# An antibody Fv against Wigglesworthia IspD

The target is 2-C-methyl-D-erythritol 4-phosphate cytidylyltransferase (IspD) from Wigglesworthia glossinidia brevipalpis: MINHPEIIVIFPAAGIGKRMGYKYPKQYIKIKNKTILEHSISLFIDKIYVKKILIAINKKDYWFNKLSILKNKKINIVIGGKSRTESVISALKFVSKVDWVLVHDAVRPCLHKNDLNKLLKVINISPFGAILAAPIYDTVKKSYGNFISHTIKRNKLWRALTPQLFNLKILINCLKIITSKGEIITDESSALEKCGYKLNLVHGRSDNIKITYPEDLNFANFFINNIKE

The starting binder is an antibody Fv: VH: QVQLVQSGAEVKKPGSSVKVSCKASGGTFSDYAMHWVRQAPGQGLEWIGYIIPIFGTAEYNQKFKDKATITADESTNTAYMELSSLRSEDTAVYYCARLGYESEGYLFDYWGQGTLVTVSS VL: DIQMTQSPSTLSASVGDRVTITCSASSSISDMHWYQQKPGKAPKLLIYAASSLESGVPARFSGSGSGTEFTLTISSLQPDDFATYYCQQYNSYPYTFGQGTKVEVK

This is the structural model for those sequences.
Amino acid sequence: MINHPEIIVIFPAAGIGKRMGYKYPKQYIKIKNKTILEHSISLFIDKIYVKKILIAINKKDYWFNKLSILKNKKINIVIGGKSRTESVISALKFVSKVDWVLVHDAVRPCLHKNDLNKLLKVINISPFGAILAAPIYDTVKKSYGNFISHTIKRNKLWRALTPQLFNLKILINCLKIITSKGEIITDESSALEKCGYKLNLVHGRSDNIKITYPEDLNFANFFINNIKE
Amino acid sequence: QVQLVQSGAEVKKPGSSVKVSCKASGGTFSDYAMHWVRQAPGQGLEWIGYIIPIFGTAEYNQKFKDKATITADESTNTAYMELSSLRSEDTAVYYCARLGYESEGYLFDYWGQGTLVTVSS
Amino acid sequence: DIQMTQSPSTLSASVGDRVTITCSASSSISDMHWYQQKPGKAPKLLIYAASSLESGVPARFSGSGSGTEFTLTISSLQPDDFATYYCQQYNSYPYTFGQGTKVEVK
């Protein structure tokens, strides 16, 4: 008899990382002898409340099978789709017997355990879910072609981070609705927003970066050194 | 470098209660399961239950459901087990143990030193 | 509940002997460990997942088995190996331990 939440974690990892300029997917670049993907997964592996970890990989992924993380019984592979949304939907087909899912970027290797713990405590106060987010410090401009249209007031604006925590049934339903309308989303929380659900905003650390450009590798190398604390 | 330090030995009368503490240092507390295991004199090991501090809920072996109450305090990194309505057969060494995970499954990777609870008239 | 039964309960052996301890589960399991315990001490993990050797444990210890039958072997008994050994399943709650096997000086 289990009296604590059980959670499945989904990593959409089917992308090829064109902005990095590498010949292979950026999640397989190594920092300190582990791939970015392995760093991004590592915090979740040893948690008793994590029942399973689903990694959605590209159909033509030749690199994942070489990772030692495959020995881990929690790790399961699914074939992802053309988009982040399709990859998450593909993974959700293998999710059962849990009320909660986490979706985490395959290229966010700097997550701190305290941020994950704060996010998970939302299970006690919300039926819907939450995201990690950080405030925006820079002035935000809206463009019109190559020109500034206007400044967007940054007060109450946040950068959406991952992990994102969702009620399983609600996430599935919202993704079905969004797909049926042909809408494109950049994160899973926007599907719930568009379906009218109120998600909690959990203040996370600004160093929970998504590796997007080559210079981010230097930042990630530095930040990973600080996670052991 | 995780260390689990338990409270000292207790001598109790039948019918009373006792609260054993287990303080964690040198590692994470809130997101790992803290388990309790007992060993009566000359006997084997018996699993009592656990708590995951961030969720605040405990699970129990059915045998101990009405005997033990497991709690945790994240602010002090301390887990507690209270035993009620003590009887002589509750005399045992009580261990806390952290449940960790290796690639092939769950295991108790760190143990407290044990707390002897003696129940005598 | 999954019952774990060890055999023998007590084993007398000499330094250098090959020692074999068995553990039977009441139903099929895939997840079990072996512990060593010396008097007055907490149990110490030796072997996890039936056959994987814990860090710092001498190579003379090995584990094998699957399903309902599991074996701990000490290839050449050393003075430090006189202790009580427990198997433990973590396949399902409640987690259960074998009753123990005491390895003592012949």

HC and LC mark the binder's heavy and light chains, each numbered sequentially rather than by an antibody scheme. The structures and binding effects described here, however plausible, are computed and not measured.

The site joins the target's N-terminal residues, its Ile45 to Val50 and Lys71 to Lys74 segments, and a helical face bearing Asn117, Leu120 and Lys121. In the starting model, CDR-H2 covers the N-terminal residues, target Tyr49 and that helical face. CDR-H1 meets target Asp46 and Lys47, while CDR-H3 reaches target Ile48, Asn72 and Lys74. Each design is built on the best so far, called the current lead, which at first is the starting Fv.

## The heavy-chain loops at the target's N-terminus and Ile48

Design 1. The HC p.Met34Ile + p.Thr57Ile + p.Leu99Glu variant is predicted to bind about as well as the current lead. HC Thr57 only grazes target Asn3 and His4, whereas the larger isoleucine rests against both. HC Glu99 keeps leucine's contact with target Ile48, and HC position 34 has no lasting contact either way. HC Glu59 gains packing with target His4, but HC Ala58, Tyr101 and Tyr106 lose hydrogen bonds, which may offset the added packing. The mutations are not kept.

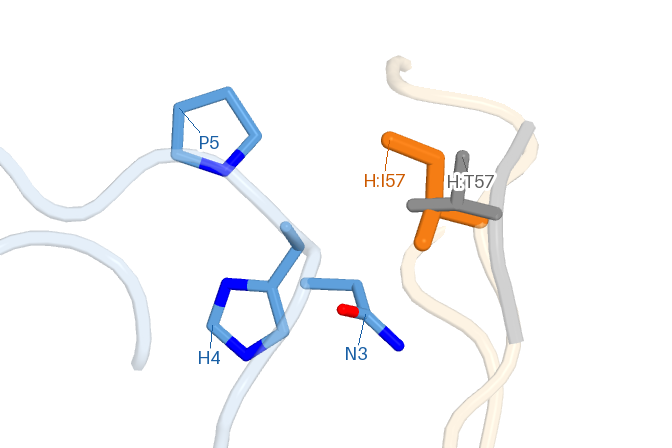
HC p.Thr57Ile beside target Asn3, His4 and Pro5, with the old side chain gray, the new one orange and target residues blue. In every panel, a dashed line is a polar contact in that particular model; only those that persist from model to model count as bonds in the text.

Design 2. For predicted binding to the target, HC p.Leu99Glu + p.Gly100Arg is neutral. HC Glu99 again lies against target Ile48, and the new arginine only brushes target Asp46 and Ile48. HC Tyr101 gains a backbone hydrogen bond with target Asp46 but gives up its contact with target Ile45 and its hydrogen bond to target Asn72. Contacts seem to be traded without net benefit, and the lead stands.

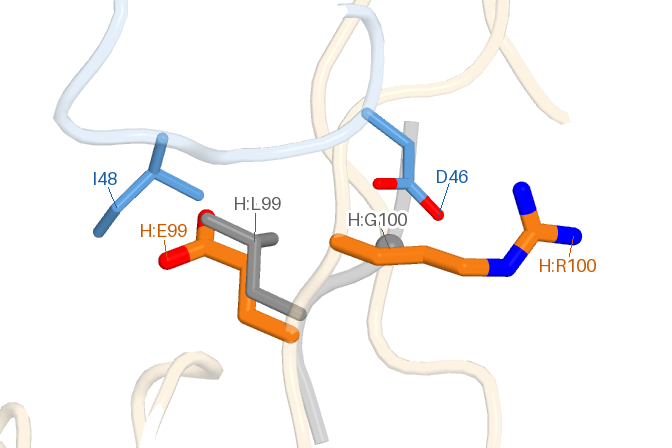
HC p.Leu99Glu + p.Gly100Arg with target Asp46 and Ile48.

Design 3. Relative to the current lead, HC p.Ser30Thr + p.Ile54Leu is expected to bind about the same. Both changes are conservative. HC Thr30 skims target Asn117 as serine does, and HC Leu54 takes over isoleucine's contacts with target Tyr49, Asn117, Leu120 and Lys121. That patch appears to accept either aliphatic shape. Neither mutation is carried forward from this design.

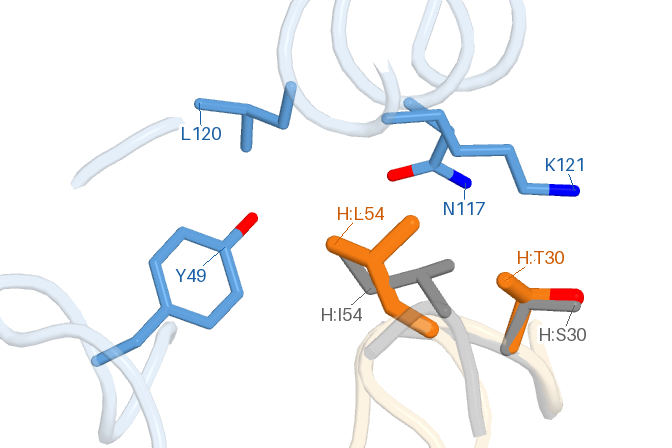
HC p.Ile54Leu + p.Ser30Thr with target Tyr49, Asn117, Leu120 and Lys121.

Design 4. Here the mutations are HC p.Thr57Ile + p.Gly105Glu, and predicted binding improves. HC Ile57 again turns a glancing touch into packing against target Asn3 and His4, while HC Glu105, like the glycine, has no stable partner. Elsewhere, HC Phe55 reaches target Leu120, HC Glu59 packs against target His4, and HC Glu104 meets target Asn72.

The HC Ala58 hydrogen bond is lost as in design 1, but those of HC Tyr101 and Tyr106 survive. Perhaps the extra packing pays when CDR-H3 keeps its grip, or the added negative charge suits this lysine-rich site. Neither mutation is tested alone, and both enter the current lead.

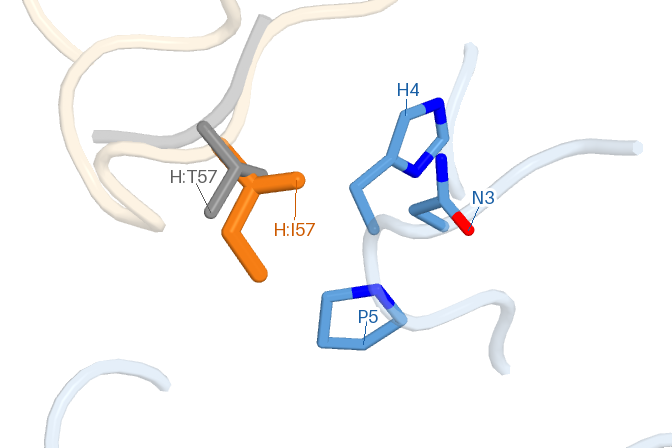
HC p.Thr57Ile with target Asn3, His4 and Pro5.

## CDR-H2 and the surrounding loops

Design 5. The substitution set HC p.Ile54Tyr + p.Glu59Tyr + p.Glu104His + LC p.Tyr93Met is predicted to underperform the current lead by a wide margin. No reliable pose emerges, so only the old contacts can be read. In the lead, HC Ile54 sits against target Tyr49 and Leu120, HC Glu59 hydrogen-bonds to the backbone of target Asn3 and His4, HC Glu104 touches target Asn72, and LC Tyr93 covers target Ile2. Bulky tyrosines could crowd the first patch and break those bonds, but no single mutation can be blamed. The set is dropped.

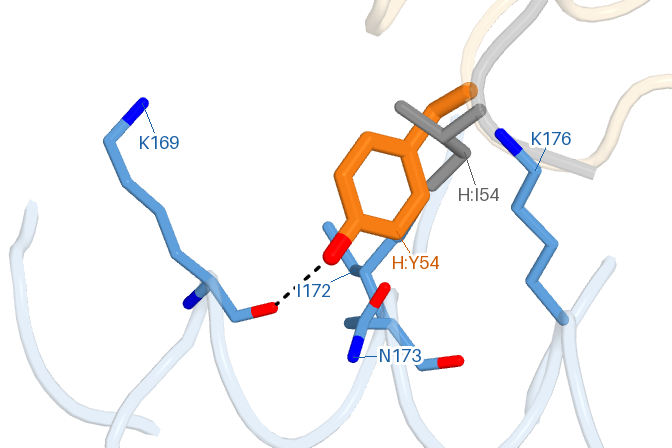
HC p.Ile54Tyr, with the old binder laid onto the new pose, near target Lys169, Ile172, Asn173 and Lys176.

Design 6. After HC p.Asp31Thr + p.Tyr50Leu + p.Ile54Met + p.Tyr106Trp + LC p.Tyr93Leu, computed binding is far weaker. The binder's placement is again uncertain. The set removes the charge that pairs HC Asp31 with target Lys47, and replaces HC Tyr50 and Tyr106, which hydrogen-bond to target His4 and Lys74 respectively. It also reshapes the side chains facing target Tyr49 and Ile2. Losing several polar anchors together is a plausible cause, and the lead is unchanged.

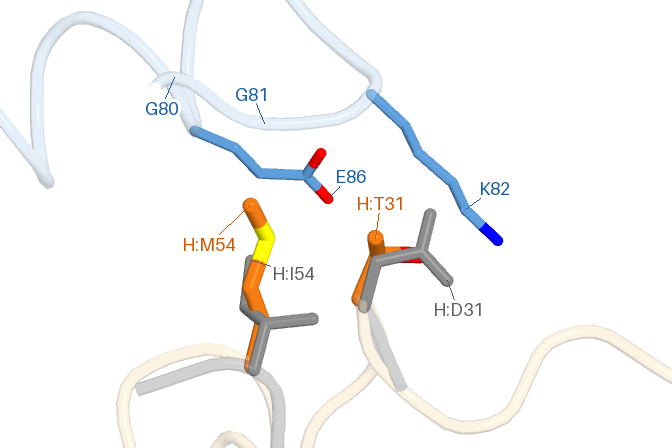
HC p.Ile54Met + p.Asp31Thr, with the old binder laid onto the new pose, near target Gly80, Gly81, Lys82 and Glu86.

Design 7. The HC p.Ile54Leu + p.Leu99Gln + p.Glu102Thr + p.Ser103Gly + p.Glu104Asp variant is predicted to be a stronger binder than the current lead. The visible change is at HC position 104, where glutamate only leans on target Asn72 and the shorter aspartate hydrogen-bonds to it. HC Leu54 and Gln99 preserve the earlier packing, and HC positions 102 and 103 remain without stable contacts. The new bond may help, and glycine may let the loop turn more easily, but the gain belongs to the whole set. All five mutations join the current lead.

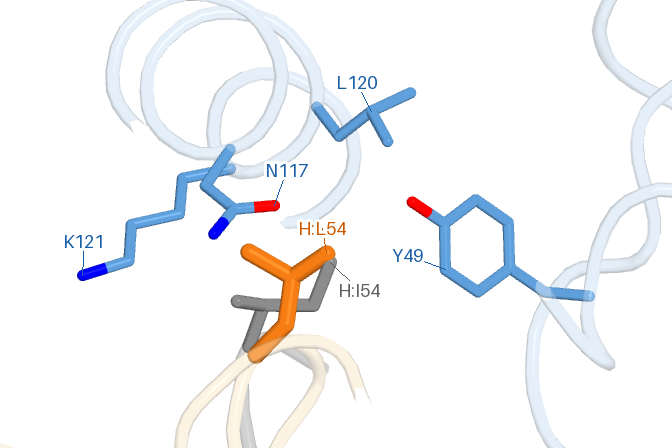
HC p.Ile54Leu with target Tyr49, Asn117, Leu120 and Lys121.

Design 8. For modelled binding, HC p.Tyr50His + p.Phe55Ile + p.Glu59Ser is severely detrimental. In the lead, HC Tyr50 hydrogen-bonds to target His4, HC Phe55 lies against target Pro5, Tyr49 and Leu120, and HC Glu59 holds target Ile2 through His4. Each replacement is smaller and may fall short of these partners, although the new pose is too uncertain to confirm this. None is kept.

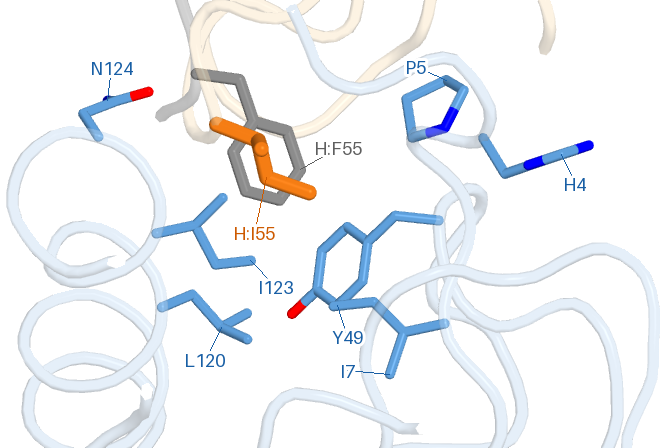
HC p.Phe55Ile with target His4, Pro5, Ile7, Tyr49, Leu120, Ile123 and Asn124.

## CDR-H3 and the light chain near target Asn72 and Lys73

Design 9. Relative to the current lead, HC p.Asp104Thr + LC p.Tyr90His is expected to bind much the same. HC Thr104 exchanges the hydrogen bond to target Asn72 for packing against target Lys73, and LC position 90 has no persistent contact before or after. HC Ala33 and Tyr50 also close in on target Ile48. The aspartate's bond therefore seems replaceable, at least when other packing appears. The lead stays.

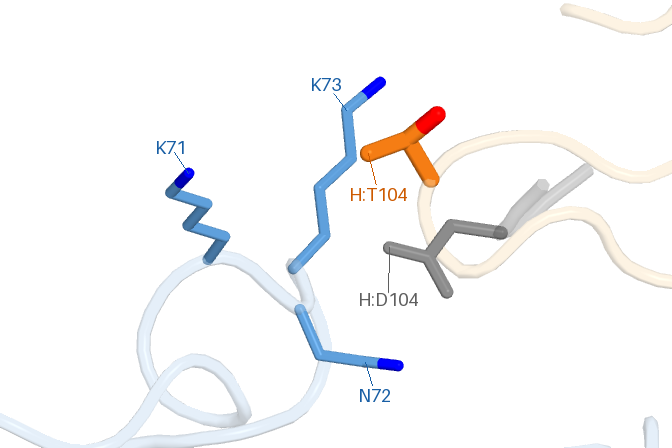
HC p.Asp104Thr with target Lys71, Asn72 and Lys73.

Design 10. This time the mutations are HC p.Ser30Thr + p.Gly100Ser + p.Thr102Arg + LC p.Ala49Ser, and predicted binding worsens. HC position 30 still only grazes target Asn117, and the other mutated positions make no lasting contact in either form. HC Glu59 loses a hydrogen bond to target Asn3, yet packing grows around target Ile48 and Asn72. The contacts do not clearly explain the decline, and the design is set aside.

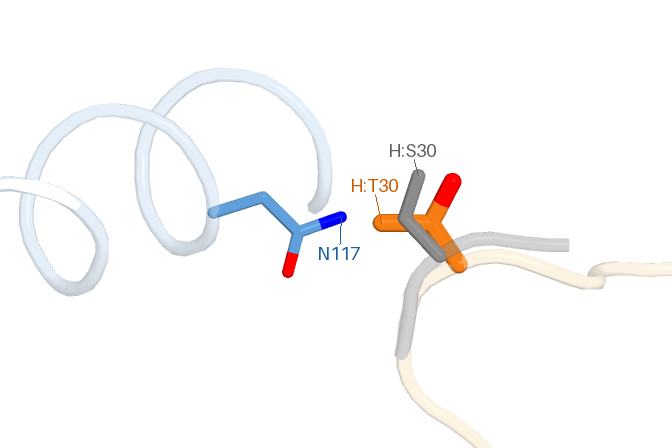
HC p.Ser30Thr with target Asn117.

Design 11. The substitution set HC p.Asp104Ser + p.Leu107Ala is computed to underperform the current lead. Serine keeps the hydrogen bond to target Asn72, and neither leucine nor alanine at HC position 107 engages the target, so the contacts offer no explanation. Trimming the leucine might remove internal support for CDR-H3, though the lost charge could also matter. The pair is not adopted.

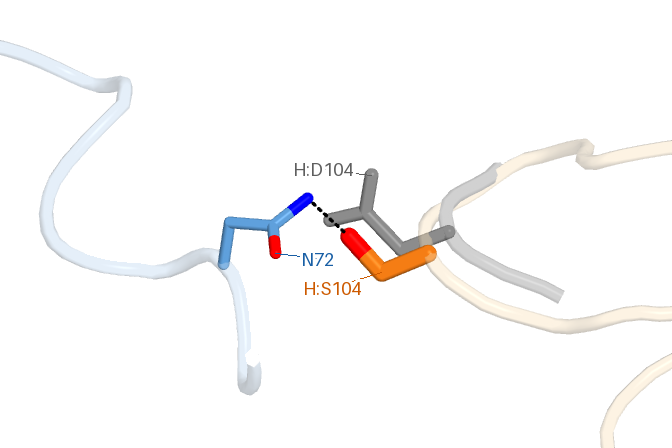
HC p.Asp104Ser with target Asn72.

Design 12. After HC p.Ser30Thr + p.Thr102Arg + p.Asp104Ser + p.Glu105Thr + LC p.Ala49Ser, predicted binding is slightly stronger. In place of aspartate's bond to target Asn72, HC Ser104 nestles against target Asn72 and Lys73 and hydrogen-bonds to the latter's backbone. HC Thr105 loses glutamate's faint contact with that lysine, which now forms a salt bridge with LC Asp31. HC Gln99 gains a hydrogen bond to the backbone of target Asp46. HC Thr30 remains marginal, and HC Arg102 and LC Ser49 have no stable partners.

Four of these mutations also occur in design 10 or 11, both predicted to be weaker, so their effect may depend on the surrounding sequence. All five pass into the current lead.

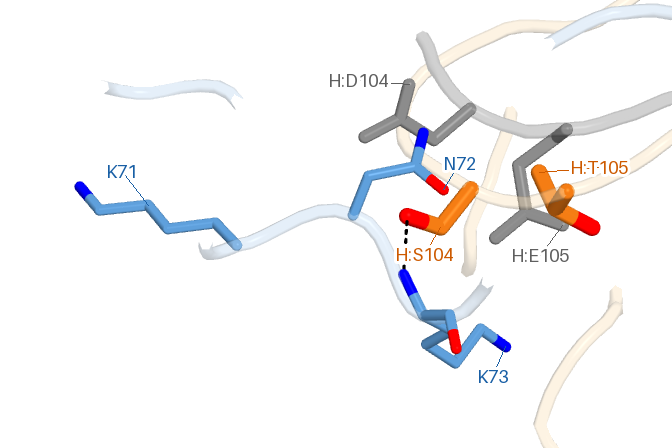
HC p.Asp104Ser + p.Glu105Thr with target Lys71, Asn72 and Lys73.

Design 13. The HC p.Thr105Glu + LC p.Asp31Asn variant is little different from the current lead in predicted binding. The neutral LC Asn31 loses the salt bridge to target Lys73, and HC Glu105 picks it up. Other contacts shift too, but the exchange suggests that either chain can supply this lysine's acidic partner. The lead is retained.

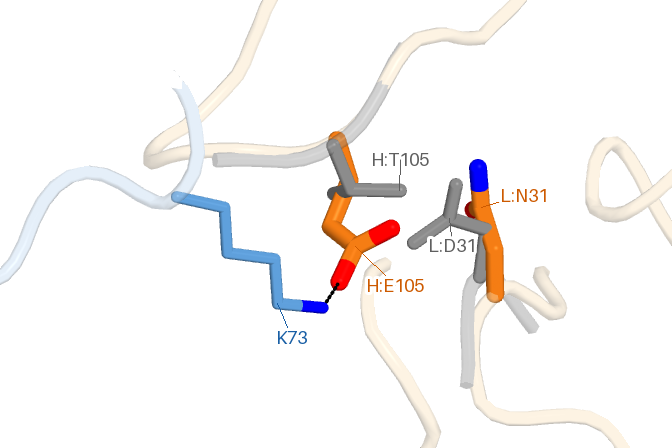
HC p.Thr105Glu + LC p.Asp31Asn with target Lys73.

## The hydrophobic surface around target Ile48 and Tyr49

Design 14. For computed binding, HC p.Gly100Ser + LC p.Tyr90His is neutral. LC Tyr90 touches target Ile48 in the current lead and histidine does not, while HC position 100 stays out of steady contact. The HC Gln99 bond to target Asp46 and the HC Tyr106 packing against target Lys74 also lapse, so these contacts appear dispensable here. The result also cautions against blaming HC Ser100 alone for design 10. Neither mutation is kept.

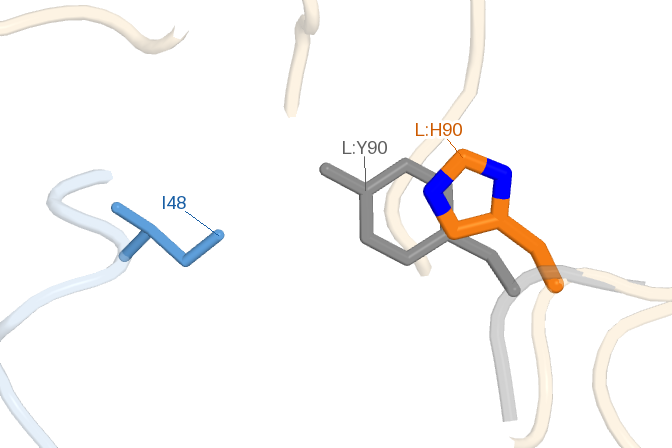
LC p.Tyr90His with target Ile48.

Design 15. Relative to the current lead, HC p.Phe55Lys is predicted to bind far worse. The phenylalanine ring rests on target Pro5 and Tyr49, and with lysine no dependable pose is found. Because the mutation stands alone, the loss can be assigned to this position. A flexible, charged side chain is probably a poor substitute for a flat ring on this nonpolar patch. That reading also fits design 8, where the ring is among the groups removed. HC Phe55 stays.

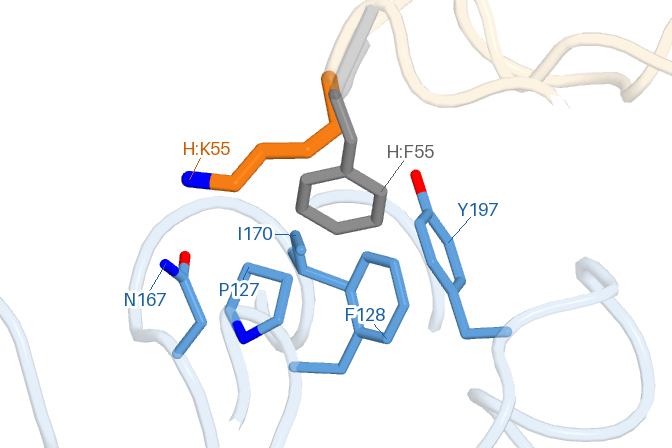
HC p.Phe55Lys, with the old binder laid onto the new pose, near target Pro127, Phe128, Asn167, Ile170 and Tyr197.

## The interface as a whole

The best design overall is design 12, which builds on designs 4 and 7: VH: QVQLVQSGAEVKKPGSSVKVSCKASGGTFTDYAMHWVRQAPGQGLEWIGYIIPLFGIAEYNQKFKDKATITADESTNTAYMELSSLRSEDTAVYYCARQGYRGSTYLFDYWGQGTLVTVSS VL: DIQMTQSPSTLSASVGDRVTITCSASSSISDMHWYQQKPGKAPKLLIYSASSLESGVPARFSGSGSGTEFTLTISSLQPDDFATYYCQQYNSYPYTFGQGTKVEVK

Its net changes are HC p.Ser30Thr + p.Ile54Leu + p.Thr57Ile + p.Leu99Gln + p.Glu102Arg + p.Ser103Gly + p.Glu104Ser + p.Gly105Thr + LC p.Ala49Ser. It is predicted to bind far better than the starting Fv, with moderate confidence in the modelled interface.

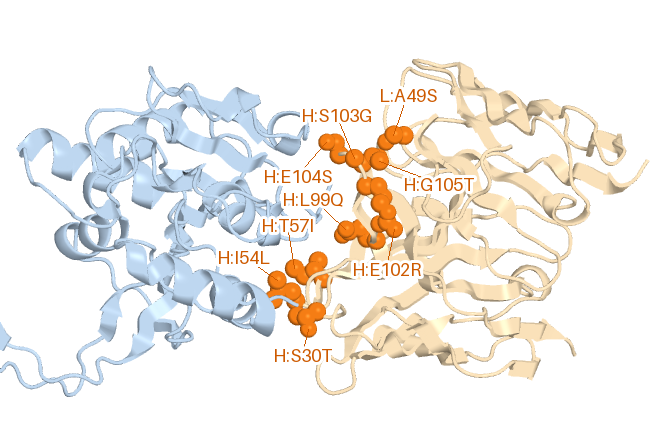
The whole final complex, with the target pale blue, the binder pale orange and side chains that differ from the start as orange spheres.

The predictions favor a largely hydrophobic CDR-H2. The clearest preference is HC Phe55 against target Pro5 and Tyr49. Around it sit HC Ile52, leucine or isoleucine at HC position 54 against target Tyr49 and Leu120, and HC Ile57 against target Asn3 and His4. Polar anchors persist in every lead, though none is tested alone: HC Tyr50 and Glu59 at the target's N-terminus, HC Asp31 and Tyr32 at target Lys47 and Asp46, and HC Tyr101 and Tyr106 spanning the target's Ile48 and Lys74 segments.

Near target Asn72 and Lys73, the predictions favor a short polar side chain at HC position 104, and accept an acidic partner for the lysine from either chain. They disfavor lysine at HC position 55 and replacing several aromatic or polar anchors at once, and they give some reason for caution about shortening HC Leu107. Every predicted gain comes from a combination that adjusts CDR-H3 while leaving those anchors in place.